Substitutions in a minibinder against an Hpt domain

The target is an Hpt domain-containing protein from Bacteroidota.

Target sequence: MTPGSDKIYRLNKLIEFIGDDTASVTNMVGVFLHSTPDLVDQIRQGFADNDLVKVGKAAHMLKPTLDIFGIDSMYDTIRAIELNAKNMEHLDQLGDQINALSNELDRVYAQIKTDFPTA

Starting binder: MSRWIRRRLARFRNPRGRRDAERLFESNPDFDEWILRYPAFRALSPRLFEGFVRALVFNYLAWEREDRQ

Co-folded model of the target and the binder:
């Protein structure tokens, strides 16, 4: 049994603003699943192209999404990605930070798809 | 701010929420572009769109307060 205490995301903030009915929550979870991977792809592509402005912009847009979906494990990491890209600092760490973000979000997507199979 | 976003904000039931959202999109055109990029956002009912945008504003303002410390 995998109880809610093993979840790496939370919906309490989302529910505060949209209500807790299943249709509404499922709809917004679907928005997350369809929009968030593209932001991560933009971060990866920006890094591969040495386009640090693109990295910073995509990270900036991703920050509130992580908080809304309670992905607390990556809140500091996404801020470090944005700051390091903006300031052109610690670039030797940036690739690993982006990989950590991508890997954690892949786990989040998998857990959400298990919890919301119709999303 | 895009015409689509402006029309959706005009439907907000909460007037303070509308003003805050207007400021967010005016100050951050990247969020406007992000929302317009994905049909899933445009398919949201006005109620759900308002709720999501208010959550976005709330978390953005919380982030801004932390950054100033």

Every structure and change in binding here is predicted by computation, not measured.

1. Problem: The template, the best design so far, is initially the starting binder. Phe52, in its last helix, rests against target Met28. Is Phe52→Tyr a predicted gain, loss or neutral change? Solution: Neutral, so the template stays. Tyr52 keeps Met28 and also reaches target Leu14 and Ile68, suggesting that this hydrophobic patch accepts either ring.

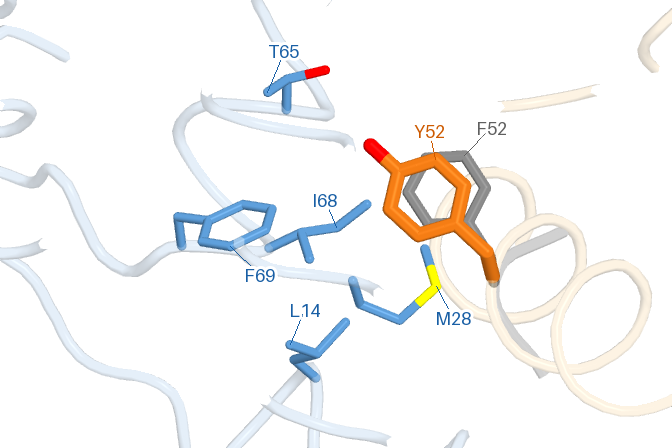
Phe52→Tyr with target Leu14, Met28 and Ile68, showing the old side chain in gray, the new in orange and target residues in blue. Here and below, any dashes link polar atoms that lie close in one sampled model; the text goes by what most predictions agree on, which may be fewer bonds.

2. Problem: Binder loop residue Asn28 grazes target His60, Leu44 lies on target Met28 and Val31, and binder Asp67 pairs with target Arg79. Do Asn28→Phe, Leu44→Phe and Asp67→Leu strengthen predicted binding? Solution: No, it gets much weaker. Phe28 meets His60 and Phe44 keeps the leucine's partners, but Leu67 cannot form the salt bridge. Binder Arg47 also loses its polar links to target Ile18, Asp21 and Ser24. These losses probably outweigh the added packing.

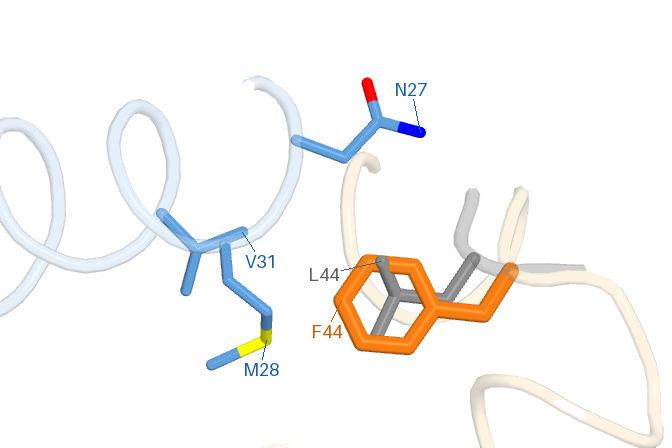
Leu44→Phe with target Asn27, Met28 and Val31.

3. Problem: Binder Leu48 sits against target Ile18, Ser24 and Asn27, and Phe52 against target Met28. How would you describe the predicted impact of Leu48→Asp with Phe52→Gln? Solution: Strongly negative, most likely. The binder can no longer be placed reliably on the target. Burying a charge and an amide on a largely hydrophobic surface probably costs too much in lost hydration.

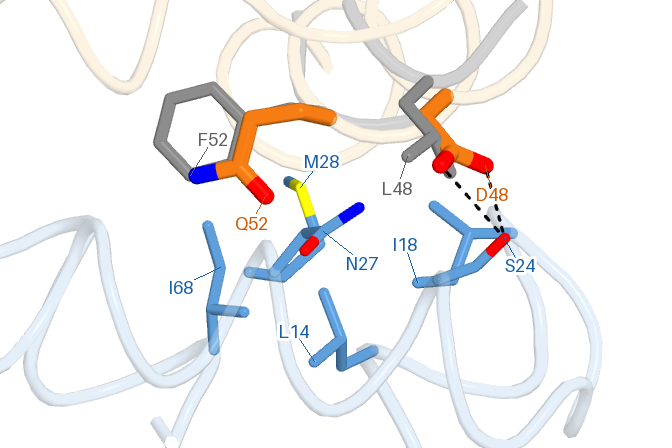
Leu48→Asp and Phe52→Gln with target Ile18, Ser24, Asn27 and Met28.

4. Problem: Binder Ala40 touches target Val31, Leu44 covers target Met28 and Val31, and Arg54 leans on target Phe17. True or false: Ala40→Ile, Leu44→Val and Arg54→Gln would cost some predicted binding. Solution: True, binding is expected to fall. Ile40 adds target Gly30 and His34, and Gln54 keeps Phe17, but the shorter Val44 hardly reaches its partners. Binder Arg47 again loses its polar links, so this end of the interface may sit less snugly.

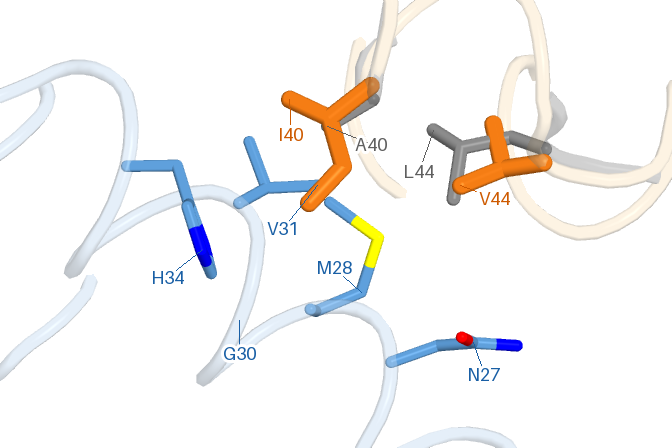
Ala40→Ile and Leu44→Val with target Met28, Gly30, Val31 and His34.

5. Problem: Trp34, in the binder's third helix, contacts target Leu39 and Met61. Could Trp34→Phe cost the binder some of its predicted grip? Solution: No, the modelled grip stays about as before, and so does the template. Phe34 keeps both partners and adds target Ser35, so a smaller aromatic ring seems sufficient.

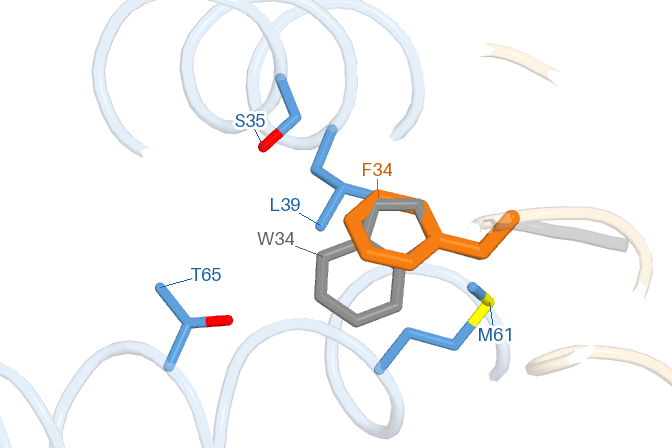
Trp34→Phe with target Ser35, Leu39 and Met61.

6. Problem: Binder Phe31 touches target His60, Met61 and Pro64. Binder loop residue Tyr38 lies on target Ser35 and hydrogen-bonds to target Asp38, while Phe52 meets target Met28. Label Phe31→Met, Tyr38→Gln and Phe52→Tyr together as a predicted gain, loss or neutral change. Solution: Gain, and this design becomes the template. Met31 keeps only Met61, Gln38 preserves the hydrogen bond, and Tyr52 spreads across target Leu14, Met28, Ile68 and Phe69. Binder Asp30 gains a salt bridge to target Lys57, while Arg47 loses its bridge to target Asp21. Tyr52 alone is neutral, so the benefit presumably involves the other substitutions or the combination.

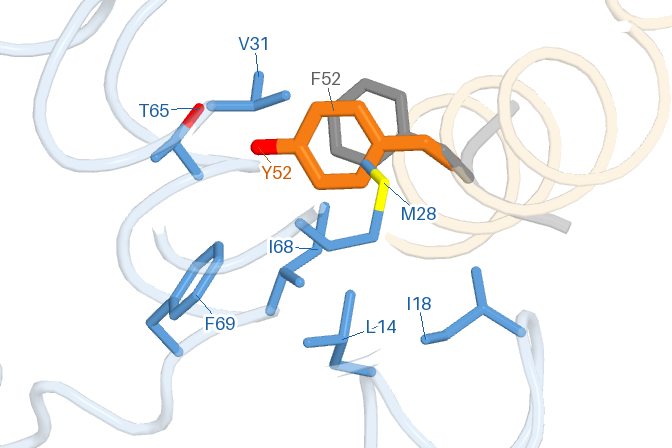
Phe52→Tyr with target Leu14, Met28, Ile68 and Phe69.

7. Problem: In the binder's fourth helix, Ala40 touches target Val31 and Phe41 covers Val31 and Ser35. Binder Leu56 contacts target Pro64 and Ile68. Do Ala40→Thr, Phe41→Asp and Leu56→Ala strengthen predicted binding? Solution: No, it becomes far weaker, and no dependable bound arrangement emerges. Placing a charge against Val31 while trimming a leucine probably undermines separate hydrophobic patches at once.

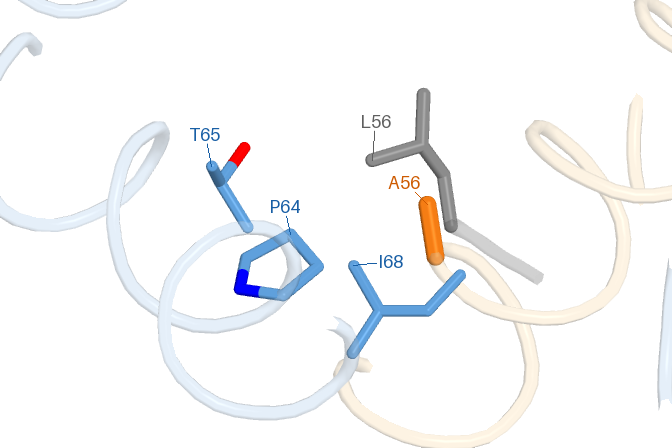
Leu56→Ala with target Pro64, Thr65 and Ile68.

8. Problem: Trp63, late in the binder's last helix, contacts target Lys63, Asp67, Tyr75 and Arg79. How would you describe the predicted impact of Trp63→Gly? Solution: Strongly positive, most likely, and Gly63 enters the template. Glycine only brushes Arg79, but its neighbors gain: binder Asn59 reaches target Ile68, Tyr60 meets target Pro64, and Glu64 forms a salt bridge with target Lys63. The bulky indole may keep the helix from settling against this charged surface.

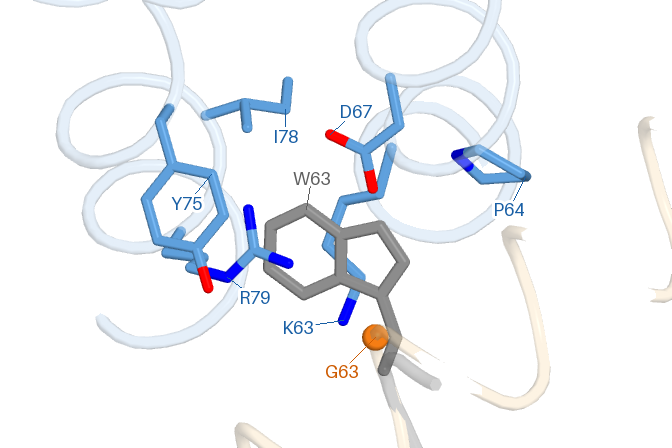
Trp63→Gly with target Lys63, Asp67, Tyr75 and Arg79.

9. Problem: Binder Ala40 and Phe41 share target Val31, Phe41 also meets target Ser35, and Arg54 touches target Phe17. True or false: Ala40→Arg, Phe41→Tyr and Arg54→Lys would cost some predicted binding. Solution: True, the prediction is a loss. All keep their partners, and Arg40 adds a hydrogen bond to target His34. Target Asp38 trades its links to binder Arg37 and Gln38 for one to Trp34. These contacts do not clearly explain the decline.

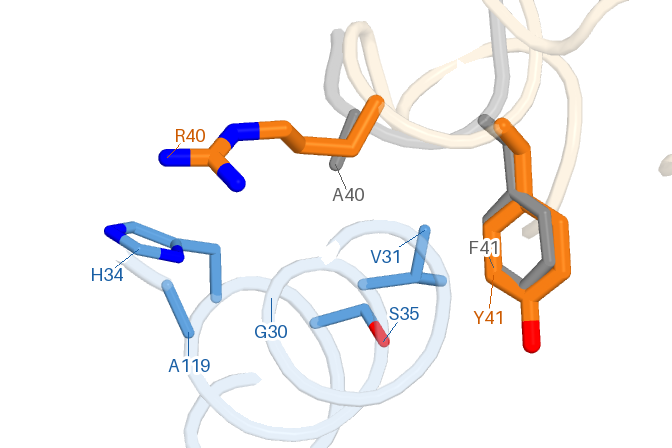
Ala40→Arg and Phe41→Tyr with target Val31, His34 and Ser35.

10. Problem: Binder Asn28 makes only glancing contact with target His60. Could Asn28→His loosen the predicted grip? Solution: No, the modelled grip hardly changes, and the template is kept. His28 finds no lasting partner, suggesting that this loop position contributes little.

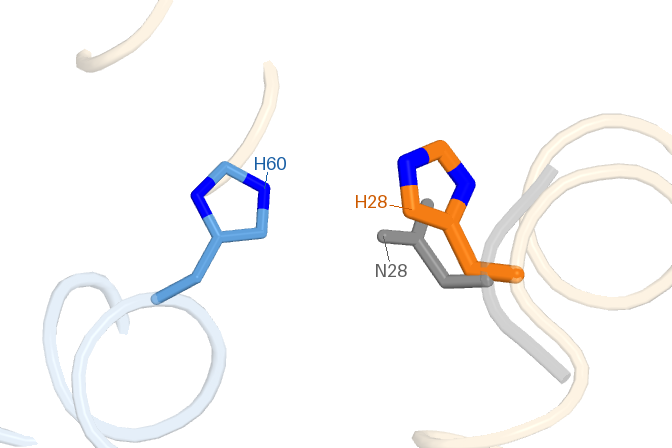
Asn28→His with target His60.

11. Problem: In the binder's last helix, Ala55 nestles against target Phe17 and Ile68, and Phe58 also touches Phe17. Are Ala55→Ser and Phe58→Tyr a predicted gain, loss or neutral change? Solution: A large loss. Both keep their partners, although binder Leu48 slips off target Ile18 and Tyr60 off target Pro64. Each substitution adds a hydroxyl beside hydrophobic side chains, a plausible penalty, but this design cannot separate their effects.

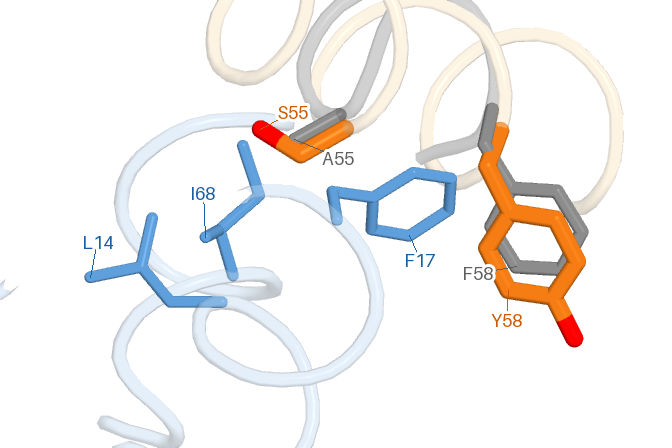
Ala55→Ser and Phe58→Tyr with target Leu14, Phe17 and Ile68.

12. Problem: Binder Leu56 spans target Pro64 and Ile68. Does Leu56→Thr strengthen predicted binding? Solution: No, it gets weaker. Thr56 keeps Pro64, but both it and binder Asn59 lose Ile68. Binder Tyr52 leaves target Phe69 and hydrogen-bonds to target Thr65. Threonine is probably too short and polar to replace leucine here.

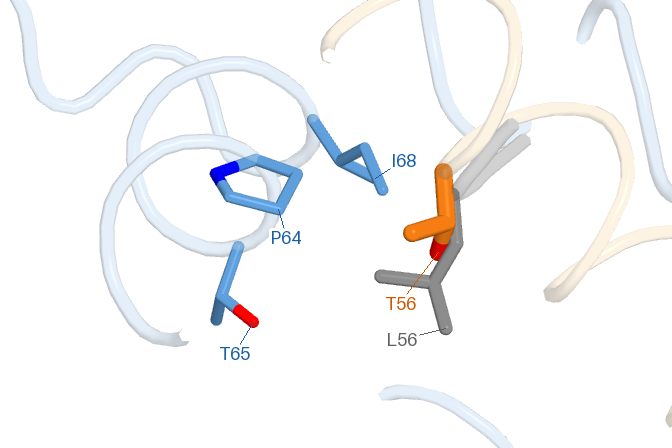
Leu56→Thr with target Pro64, Thr65 and Ile68.

13. Problem: Leu36, in the binder's third helix, has no regular target partner, while Asn59 touches target Pro64, Asp67 and Ile68. How would you describe the predicted impact of Leu36→Ala with Asn59→Ala? Solution: Positive, most likely, and both join the template. Ala36 stays clear of the target, and Ala59 keeps Pro64 and Asp67. Target Asp38 exchanges binder Arg37 and Gln38 for Trp34, as in design 9, so that exchange is a poor guide to the outcome. Alanine may stabilize the last helix better than asparagine, though neither substitution is tested alone.

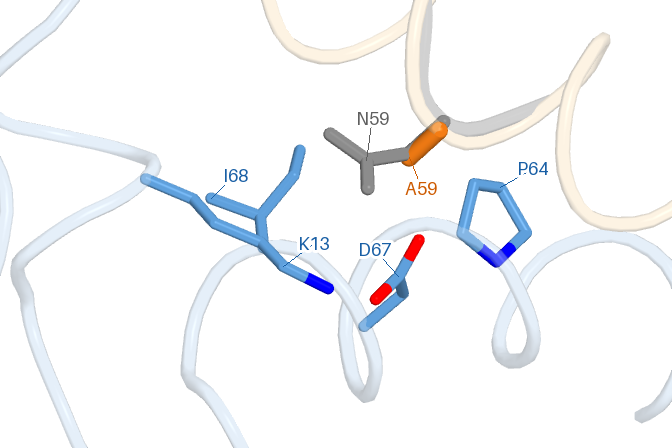
Asn59→Ala with target Pro64, Asp67 and Ile68.

14. Problem: Binder Ala55 touches target Phe17 and Ile68, and binder Asp67 forms salt bridges with target Lys63 and Arg79. True or false: Ala55→Trp with Asp67→Gln would cost some predicted binding. Solution: True, the expected loss is large. Trp55 adds target Lys13, Pro64 and Asp67, but binder Tyr52 loses target Leu14 and Phe69. Uncharged Gln67 forfeits the bridges, though binder Glu66 picks up Arg79. Crowding, the missing charge or both could be responsible.

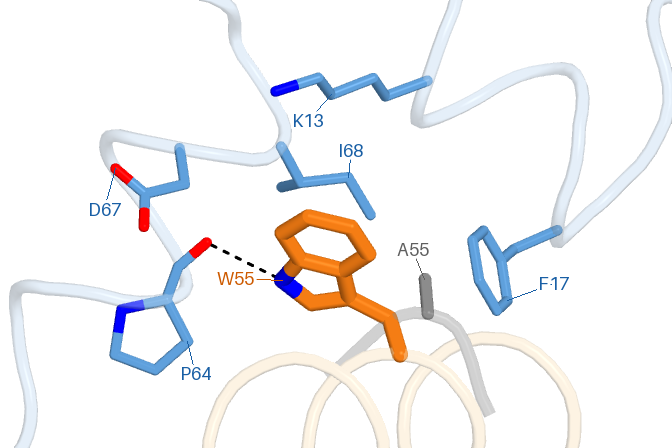
Ala55→Trp with target Lys13, Phe17, Pro64, Asp67 and Ile68.

15. Problem: Binder Met31 rests on target Met61, and Tyr52 on target Leu14, Met28 and Phe69. Could Met31→Phe and Tyr52→Phe cost some predicted grip? Solution: No, the modelled grip is much the same, and the template stands. Phe31 adds target Pro64, while Phe52 trades Leu14 for target Ile68. Both positions seem to accept either residue. This hints that Gln38 matters in design 6, although the template has changed since then.

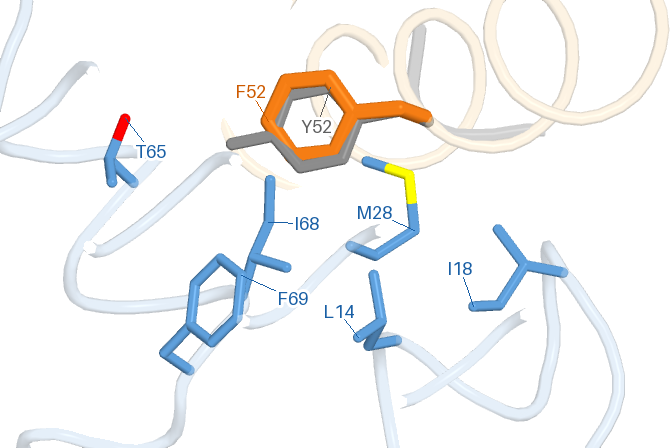
Tyr52→Phe with target Leu14, Met28, Ile68 and Phe69.

16. Problem: Binder Ala55 and Phe58 both lie against target Phe17, with Ala55 also on target Ile68. Label Ala55→Val with Phe58→Tyr as a predicted gain, loss or neutral change. Solution: Neutral, leaving the template unchanged. Val55 keeps its partners and adds target Leu14, while Tyr58 stays on Phe17. With Tyr58 tolerated here, Ser55 is the likelier cause of the loss in design 11, though the templates differ. Position 55 appears to prefer a compact nonpolar side chain.

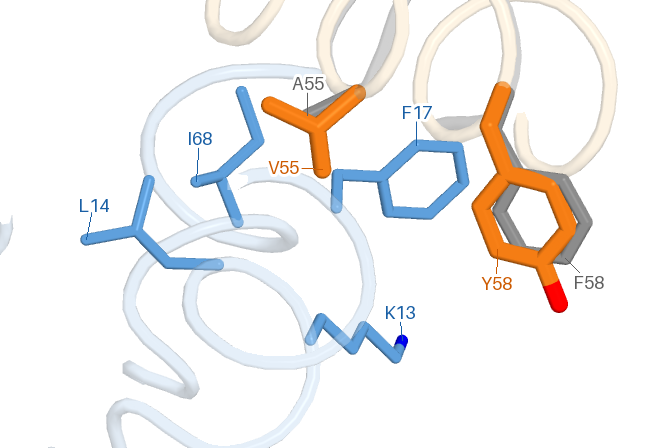
Ala55→Val and Phe58→Tyr with target Leu14, Phe17 and Ile68.

17. Problem: Binder Phe41 covers target Val31 and Ser35, Ala55 meets target Phe17 and Ile68, and Glu66 skims target Tyr75. Do Phe41→Ala, Ala55→Tyr and Glu66→Leu strengthen predicted binding? Solution: No, it falls sharply. Leu66 settles on Tyr75 and Tyr55 adds target Lys13 and Asp67, but Ala41 scarcely reaches Val31. Binder Arg47 loses its hydrogen bonds, and Tyr52 leaves target Leu14. Removing the ring at 41 and crowding position 55 are both plausible causes.

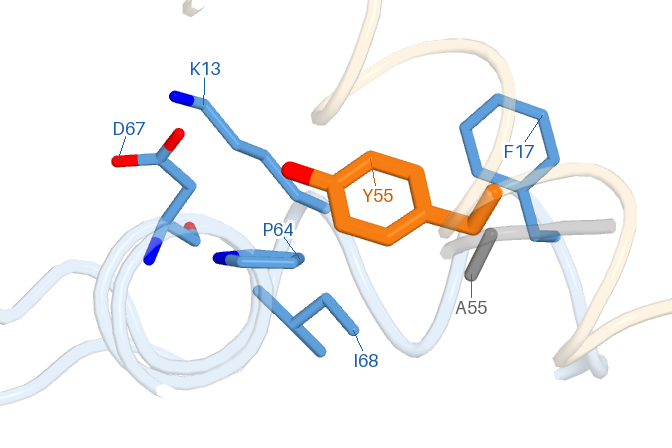
Ala55→Tyr with target Lys13, Phe17, Asp67 and Ile68.

The best design overall is design 13, predicted to bind far better than the starting binder, with a confidently modelled interface. It carries Phe31→Met, Leu36→Ala, Tyr38→Gln, Phe52→Tyr, Asn59→Ala and Trp63→Gly.

Final binder: MSRWIRRRLARFRNPRGRRDAERLFESNPDMDEWIARQPAFRALSPRLFEGYVRALVFAYLAGEREDRQ

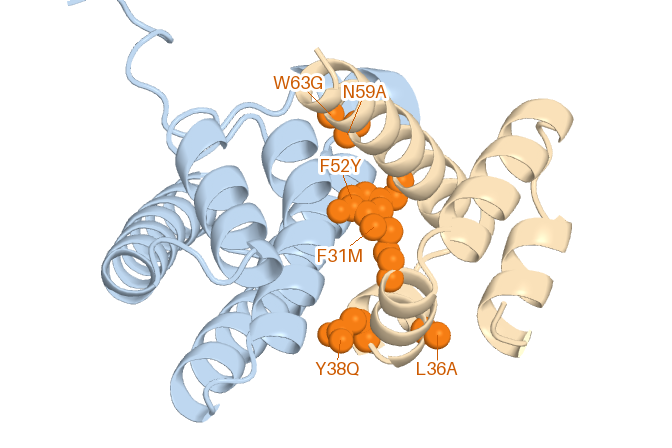
The final complex, with the target in pale blue, the binder in pale orange and the side chains that differ from the start as orange spheres.

The predictions favor a binder whose last helix lays nonpolar side chains across target Leu14, Phe17, Ile18, Met28, Pro64 and Ile68. That means leucine at binder positions 48 and 56, phenylalanine or tyrosine at 52 and 58, and alanine or valine at 55. Binder Phe41 and Leu44 extend this cover over target Val31, while methionine or phenylalanine at 31 and an aromatic ring at 34 suit target Met61 and Leu39, respectively.

Around this core, the favored design keeps binder Asp30 against target Lys57, Arg47 against target Ser24 and the Ile18 backbone, and binder Asp67 against target Lys63 and Arg79. The clearest predicted gain from a single substitution comes from replacing tryptophan with glycine at binder position 63, and alanine is also well accepted at 59.

The predictions disfavor designs with polar or charged residues at binder positions 41, 48, 55 or 56, shortened side chains at 41, 44 or 56, large rings at 55, or no negative charge at 67. Apart from Leu56→Thr, these warnings rest on combined substitutions and are less certain individually.